Designing a small binder for shikimate kinase

The binder covers a patch of shikimate kinase from Acidobacteriota where the loop at the start of the chain, the tail at its end, and nearby strands and helix ends come together. Much of this surface is hydrophobic, with charged and polar groups around its rim.

Target sequence: MILKLKRTPGIYLVGFMGSGKTTVGRALAKYLGWRFADLDEDIEAREQQPIGQIFDTHGEDEFRRIESEALKRRVSDVARGVPWVISVGGGCFAQPRNFELIQNHGLSIWLDAPLELIRSRIAHSTHRPLARDPEKFEALYWARREFYDKSDYRIPVGSEGSQGAVDTILKLPIF

The starting design is an 81-residue helical minibinder: SSEELEEIFESVEELKELLEELKDSDDDDDDKEKLKIFITFMAFFALKELDKYYRKYGPKAISEEDFEELLELIKIYKAVQ

A model of the two together, with the target as the first chain:
Amino acid sequence: MILKLKRTPGIYLVGFMGSGKTTVGRALAKYLGWRFADLDEDIEAREQQPIGQIFDTHGEDEFRRIESEALKRRVSDVARGVPWVISVGGGCFAQPRNFELIQNHGLSIWLDAPLELIRSRIAHSTHRPLARDPEKFEALYWARREFYDKSDYRIPVGSEGSQGAVDTILKLPIF
Amino acid sequence: SSEELEEIFESVEELKELLEELKDSDDDDDDKEKLKIFITFMAFFALKELDKYYRKYGPKAISEEDFEELLELIKIYKAVQ
Repeated sequence: MILKLKRTPGIYLVGFMGSGKTTVGRALAKYLGWRFADLDEDIEAREQQPIGQIFDTHGEDEFRRIESEALKRRVSDVARGVPWVISVGGGCFAQPRNFELIQNHGLSIWLDAPLELIRSRIAHSTHRPLARDPEKFEALYWARREFYDKSDYRIPVGSEGSQGAVDTILKLPIF
Repeated sequence: SSEELEEIFESVEELKELLEELKDSDDDDDDKEKLKIFITFMAFFALKELDKYYRKYGPKAISEEDFEELLELIKIYKAVQ
């Protein structure tokens, strides 16, 4: 069967760092038989350096330009009639032009993890954000929720791992 | 009014073709289920776009032909549910 679709929407996973977007997104795409990309991994592969280094050497404005260009490329991949699940970085959906791109080319799902779950995940994976300034970390968490709340769907994430989140997503009316 | 709506309803024609392929397929249950999920997702996105269009332009943006296309989209959505 050859599909000749002119406009294929994608699924865009949004949420704070440590919410499980990449793990859940990869598992969801595998179940659906869809393609998967992590936008932060795309950026790091193309720039051949970690995102932290891009911030340190070029600043946030340049990173947001690079991020927006990376998003545009994946939106184009989705539009070619091949469905994708795309996880985006924690600040991506908060950028107005990225918000518009996502909302006009797909459906956004917020993986809403409680702050304490995120802290425990970050402590096991990396200590850098929490070690630098836990109060600024928490302030960012709360500040970003207003942007994630603009997503099409909200999925509460608990400690049960990625399969529980995938199961909950698959119960949405869009499936 | 017309170009945005035309793009939405162009997707309706594509979904009709996919629905016919689903009905005619001898594929196994897993392949049929994935195609059904894909059609559901596509139909819901088209409904989301249509809702945004009507919120932007109001109910007077609906012609009889557009109303018939909306009914077709709803039928497609229901057929895969």

The binder's first helix runs along the target's opening loop, and its second lies across the patch. Every structure, contact and binding outcome here is computed by a prediction model, not measured. Each design makes replacements in the current lead, initially the starting design, and is compared with it.

Does Glu10Gln + Glu14Phe + Phe41Ile weaken binding?

Result: Yes, the predicted loss is large. In the lead, Glu10 forms a salt bridge with the target's Lys6 and Glu14 hydrogen bonds to that residue's backbone. Phe41, on the second helix, nestles among the target's Pro9, Gly10, Ile11, Trp34, Leu107 and Ile174. The variant cannot be placed reliably, so its contacts are unknown. A smaller, branched isoleucine may fill the ring's pocket poorly, but no one replacement can be blamed.

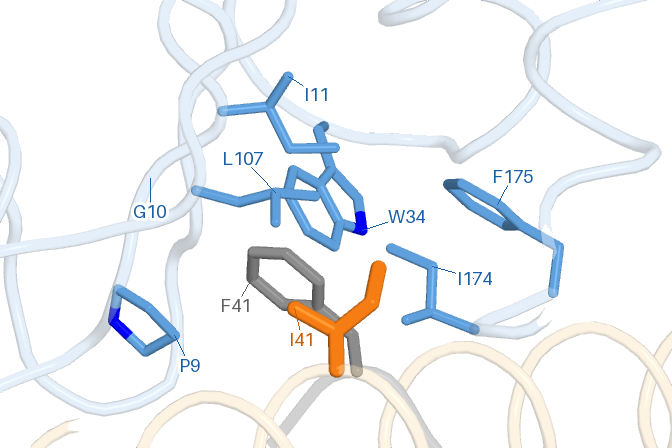
Phe41Ile beside target Pro9, Ile11, Trp34, Leu107 and Ile174, with the old side chain gray, the new one orange and target residues blue. Dashes in these pictures mark polar contacts in a single prediction; the text goes by what most predictions agree on, which may be fewer bonds.

Is Glu17Leu an improvement or a regression over the current lead?

Result: Neither; its predicted binding is on par. Position 17, on the binder's first helix, makes no steady contact with the target as either residue, so the added hydrophobic surface seems to have nothing to cover.

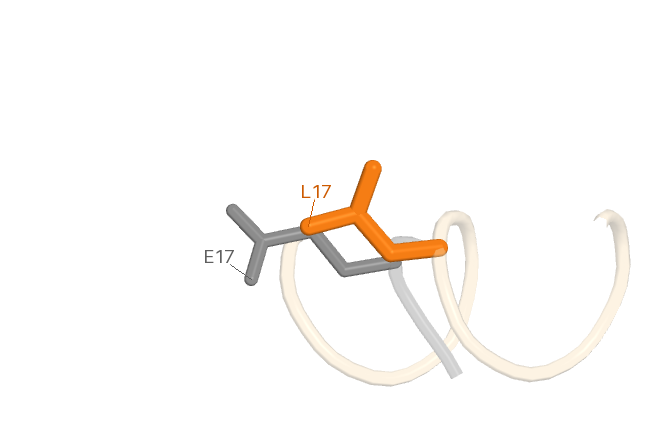
Glu17Leu, with no target residue near enough to be drawn.

If Glu14Tyr were made, would binding suffer?

Result: No, it is expected to hold steady. Tyrosine keeps the contact with the target's Leu5 but gives up the hydrogen bond to the Lys6 backbone, and the binder's Phe41 loses its side-chain contact with Ile174. The ring is tolerated without an evident benefit, and the starting design stays in the lead.

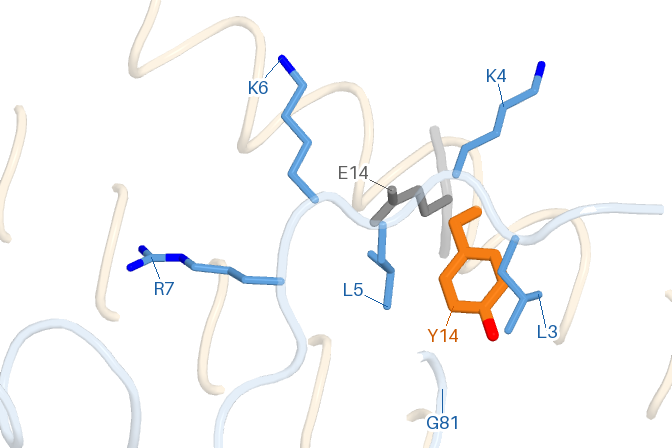
Glu14Tyr beside target Leu3, Lys4, Leu5, Lys6 and Arg7.

Does Phe38Leu weaken binding?

Result: No, it is predicted to strengthen it, and this design becomes the current lead. On the second helix, phenylalanine touches the target's Leu5, Thr8 and Pro83, whereas leucine keeps only Pro83. Meanwhile the binder's Lys34 gains a hydrogen bond to the backbone of the target's Tyr31. The smaller side chain may let the helix settle more comfortably, though the contacts do not establish this.

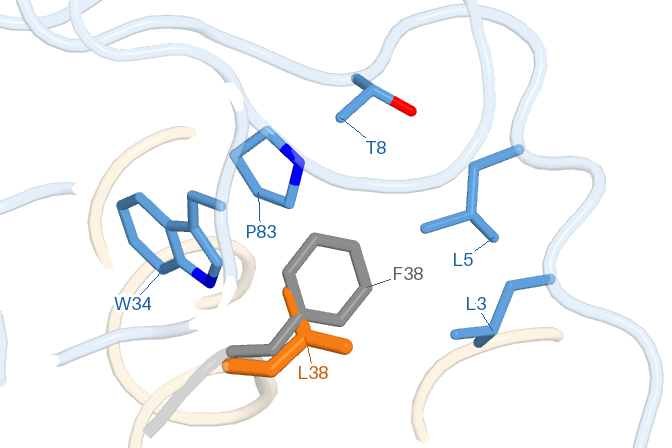
Phe38Leu beside target Leu5, Thr8, Trp34 and Pro83.

Is Glu14Gln + Leu18Phe + Phe44Leu an improvement or a regression?

Result: A large regression in modelled binding. The first helix actually gains contacts: Gln14 hydrogen bonds to the backbone of the target's Lys4 and Lys6, and Phe18 rests against Leu3 and Leu5. On the second helix, Leu44 keeps the target's Ile174 but loses Tyr153. The binder's Phe45 also leaves Leu107, and its Tyr77 loses a hydrogen bond to the Pro173 backbone. Gains along the loop may come at the expense of fit elsewhere, but the responsible replacement is unclear.

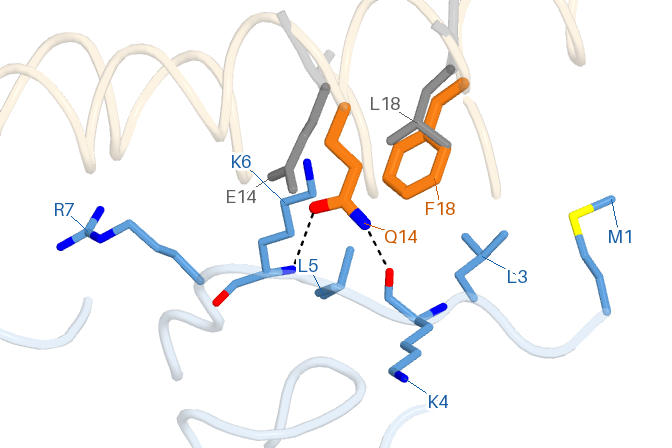
Glu14Gln + Leu18Phe beside target Leu3, Lys4, Leu5 and Lys6.

If Glu49Met were made, would binding suffer?

Result: No, the prediction holds steady, and the lead stays. This second-helix position trades a salt bridge with the target's Arg7 for contact with Asn104. The binder's Phe44 and Lys48 pick up contacts with Pro173 and Asp152 respectively, while Phe45 loses Leu107. The salt bridge appears dispensable, or is offset by the new packing.

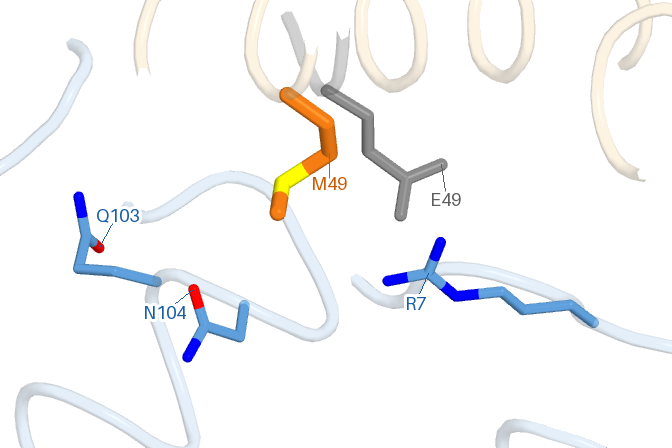
Glu49Met beside target Arg7, Gln103 and Asn104.

Does Glu10Asp weaken binding?

Result: No, modelled binding looks unaffected. The shorter acid loses the salt bridge to the target's Lys6, and the binder's Lys34 loses its bond to Tyr31. Exposed polar contacts compete with water, which may explain the small cost. The lead is unchanged.

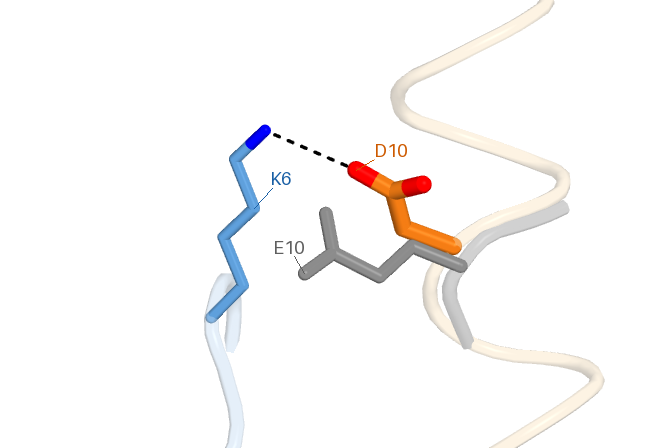
Glu10Asp beside target Lys6.

Is Ile37Phe an improvement or a regression?

Result: Neither; it is predicted to perform on par and is not kept. Isoleucine, on the second helix, touches the target's Leu32 and Phe175, and the ring adds Tyr31. The binder's Phe44 gains Pro173, but Lys34 loses its hydrogen bond to Tyr31. There seems to be room for bulk here, with no net reward.

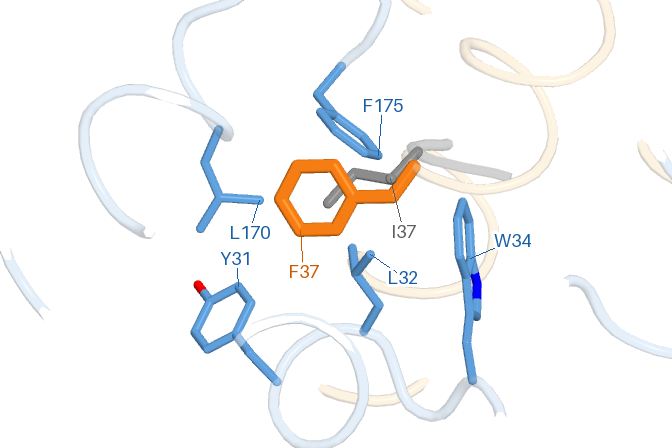
Ile37Phe beside target Tyr31, Leu32 and Phe175.

If Glu21Leu + Phe41Met + Phe45Met were made, would binding suffer?

Result: Yes, it is predicted to suffer badly. Leu21 makes closer contact with the target's Met1. Met41, however, loses Gly10, Pro83 and the main-chain hydrogen bond to Ile174, while Met45 keeps His105 and Gly106 but loses Pro9 and Leu107. The binder's Thr40, Lys48 and Tyr77 also shed contacts. Flexible methionines probably substitute poorly for broad, rigid rings in the center of the patch, although neither is tested alone.

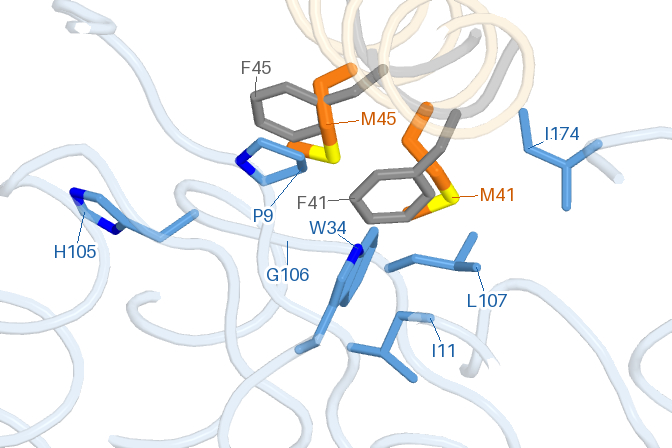
Phe41Met + Phe45Met beside target Pro9, Ile11, Trp34, His105 and Leu107.

Does Glu14Asp weaken binding?

Result: No, computed binding strengthens, and this design takes the lead with Leu38 retained. In the previous lead, Glu14 touches only the target's Leu5. Aspartate also touches Lys6 and hydrogen bonds to the backbone of Lys6 and Arg7. Its short side chain plausibly holds the carboxylate just where the loop's amide groups can reach it. Glutamine also bonded to this loop, in a combination that fared badly, so such bonds are no guarantee.

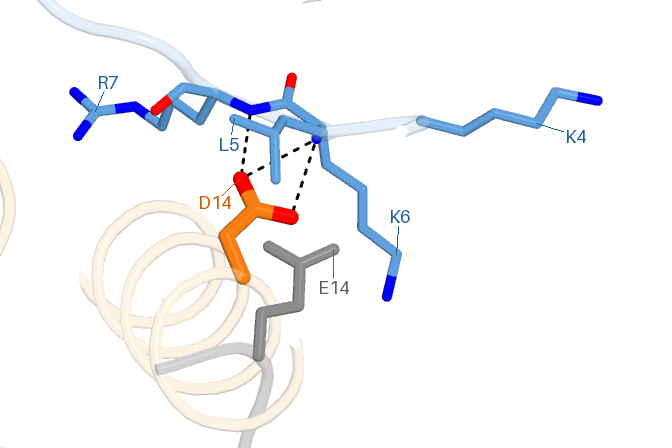
Glu14Asp beside target Lys4, Leu5, Lys6 and Arg7.

Is Lys48Asp an improvement or a regression?

Result: A regression in predicted binding. From the second helix, Lys48 forms a salt bridge with the target's Asp152, hydrogen bonds to the backbone of Gln103 and Gly106, and lies against Leu107. Aspartate loses all of this and puts a negative charge near Asp152. The binder's Glu7 and Glu10 also lose their contacts with Arg7 and Lys6. This oxygen-rich site appears to need a long, positive hydrogen bond donor.

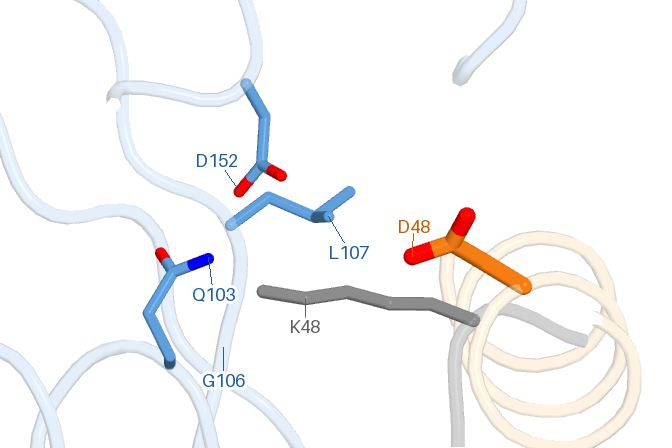
Lys48Asp beside target Gln103, Gly106, Leu107 and Asp152.

If Glu21Ala + Phe44Met + Glu49Met were made, would binding suffer?

Result: No, it is predicted to improve, and all three replacements join Asp14 and Leu38 in the current lead. Position 21 stays marginal, grazing the target's Leu3 instead of Met1. Met44 keeps Ile174 but loses Pro173, and Met49 again swaps the Arg7 salt bridge for Asn104. The binder's Ser11 loses a hydrogen bond to Arg7. These contacts do not explain the gain. Glu49Met alone was neutral in an earlier lead, and the other two are not tested separately.

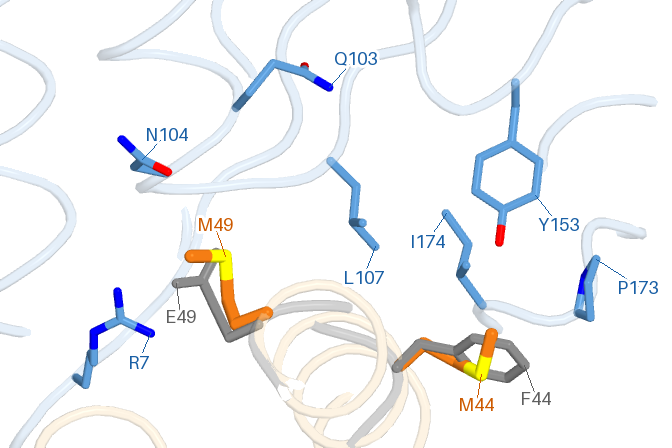
Phe44Met + Glu49Met beside target Arg7, Asn104, Pro173 and Ile174.

Does Glu17Leu weaken binding in this newer lead?

Result: No, predicted binding again looks unaffected, and the lead stays. Both residues only brush the target's Leu3 and Lys4, so the position still seems peripheral. The binder's Tyr77 loses its bond to Pro173 without an evident penalty.

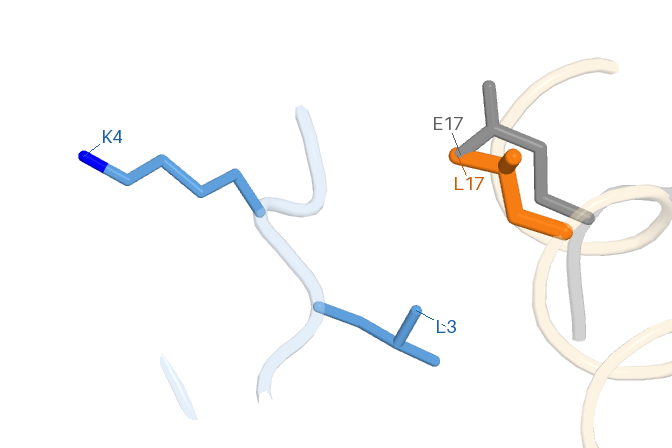
Glu17Leu beside target Leu3 and Lys4.

Is Glu10Asp + Glu17Leu + Thr40Ser an improvement or a regression?

Result: Neither; it is modelled as on par and is not kept. This time Asp10 does form a salt bridge with the target's Lys6, while Leu17 merely skims Lys4. On the second helix, Ser40 keeps Phe175 but loses threonine's contact with Ile174. These small changes may cancel, or may each matter little.

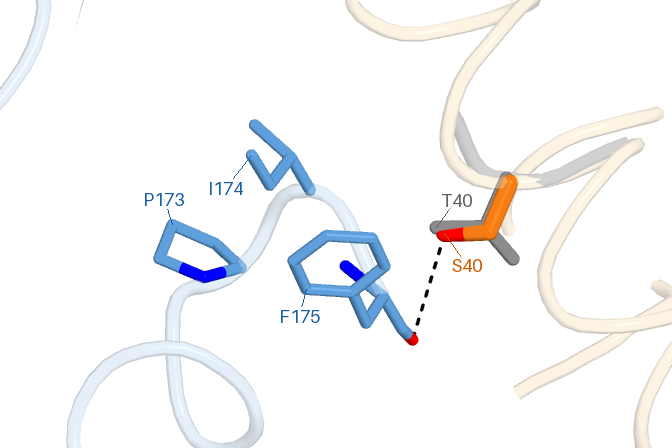
Thr40Ser beside target Pro173, Ile174 and Phe175.

If Thr40Ser were made alone, would binding suffer?

Result: No, it is expected to hold steady, leaving the lead in place. Serine stays against the target's Phe175 and exchanges packing against Ile174 for a hydrogen bond to its backbone. The binder's Ala21 also reaches Met1. Threonine's methyl group appears unnecessary.

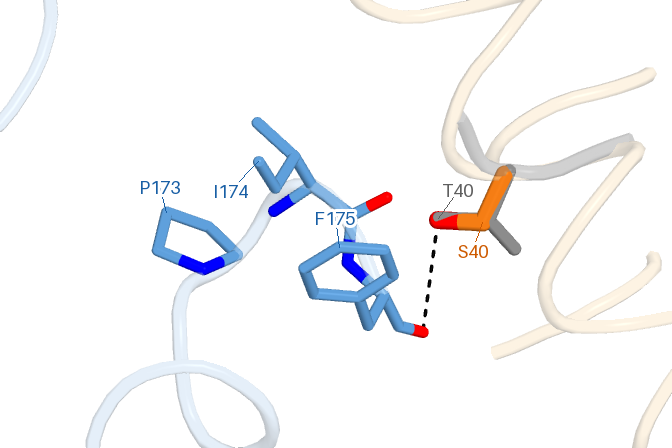
Thr40Ser on its own, beside target Pro173, Ile174 and Phe175.

Does Glu7Gln + Ser11Ala + Met44Glu weaken binding?

Result: Yes, it is predicted to. On the first helix, Gln7 still touches the target's Arg7 but cannot form a salt bridge, and Ala11 loses serine's faint contact with that arginine. Glu44 still meets Ile174, now bringing a charge to a hydrophobic neighbor, and the binder's Tyr77 loses its bond to Pro173. Either the lost ion pair or the new charge could be responsible.

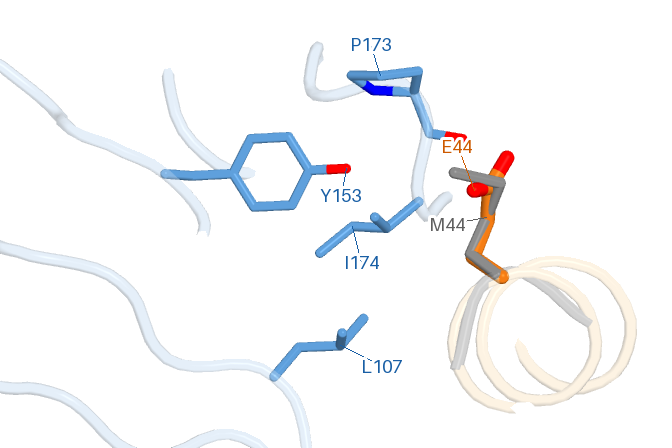
Met44Glu beside target Leu107, Tyr153, Pro173 and Ile174.

The best design overall carries Glu14Asp + Glu21Ala + Phe38Leu + Phe44Met + Glu49Met. It is predicted to bind far better than the starting design, with a confidently modelled interface.

Final sequence: SSEELEEIFESVEDLKELLEALKDSDDDDDDKEKLKILITFMAMFALKMLDKYYRKYGPKAISEEDFEELLELIKIYKAVQ

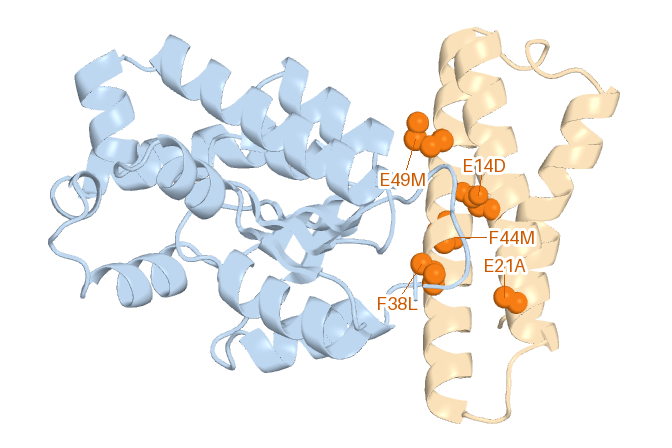
The final complex, with the target pale blue, the binder pale orange and the side chains that differ from the start as orange spheres.

What does this target want from a binder?

The predictions favor a hydrophobic second helix built around Phe41 and Phe45. The former sits among the target's Pro9, Ile11, Trp34 and Leu107, and the latter covers Pro9, His105 and Gly106. Designs replacing Phe41, with or without Phe45, fare far worse, though always alongside other changes. Nearby, leucine is favored over phenylalanine at binder position 38, and methionine at 44 suits the target's Ile174 as part of a successful combination.

At the rim, the predictions favor aspartate at binder position 14 to bond with the target's Lys6 and Arg7 backbone, and lysine at 48 to meet Asp152 and the neighboring backbone oxygens. Binder positions 10, 17, 37, 40 and 49 tolerate the alternatives tried singly. Avoid an acid at 48, and be wary of shrinking the central rings, placing a charge at 44 or removing the charge at 7. Extra contacts alone do not reliably improve predicted binding.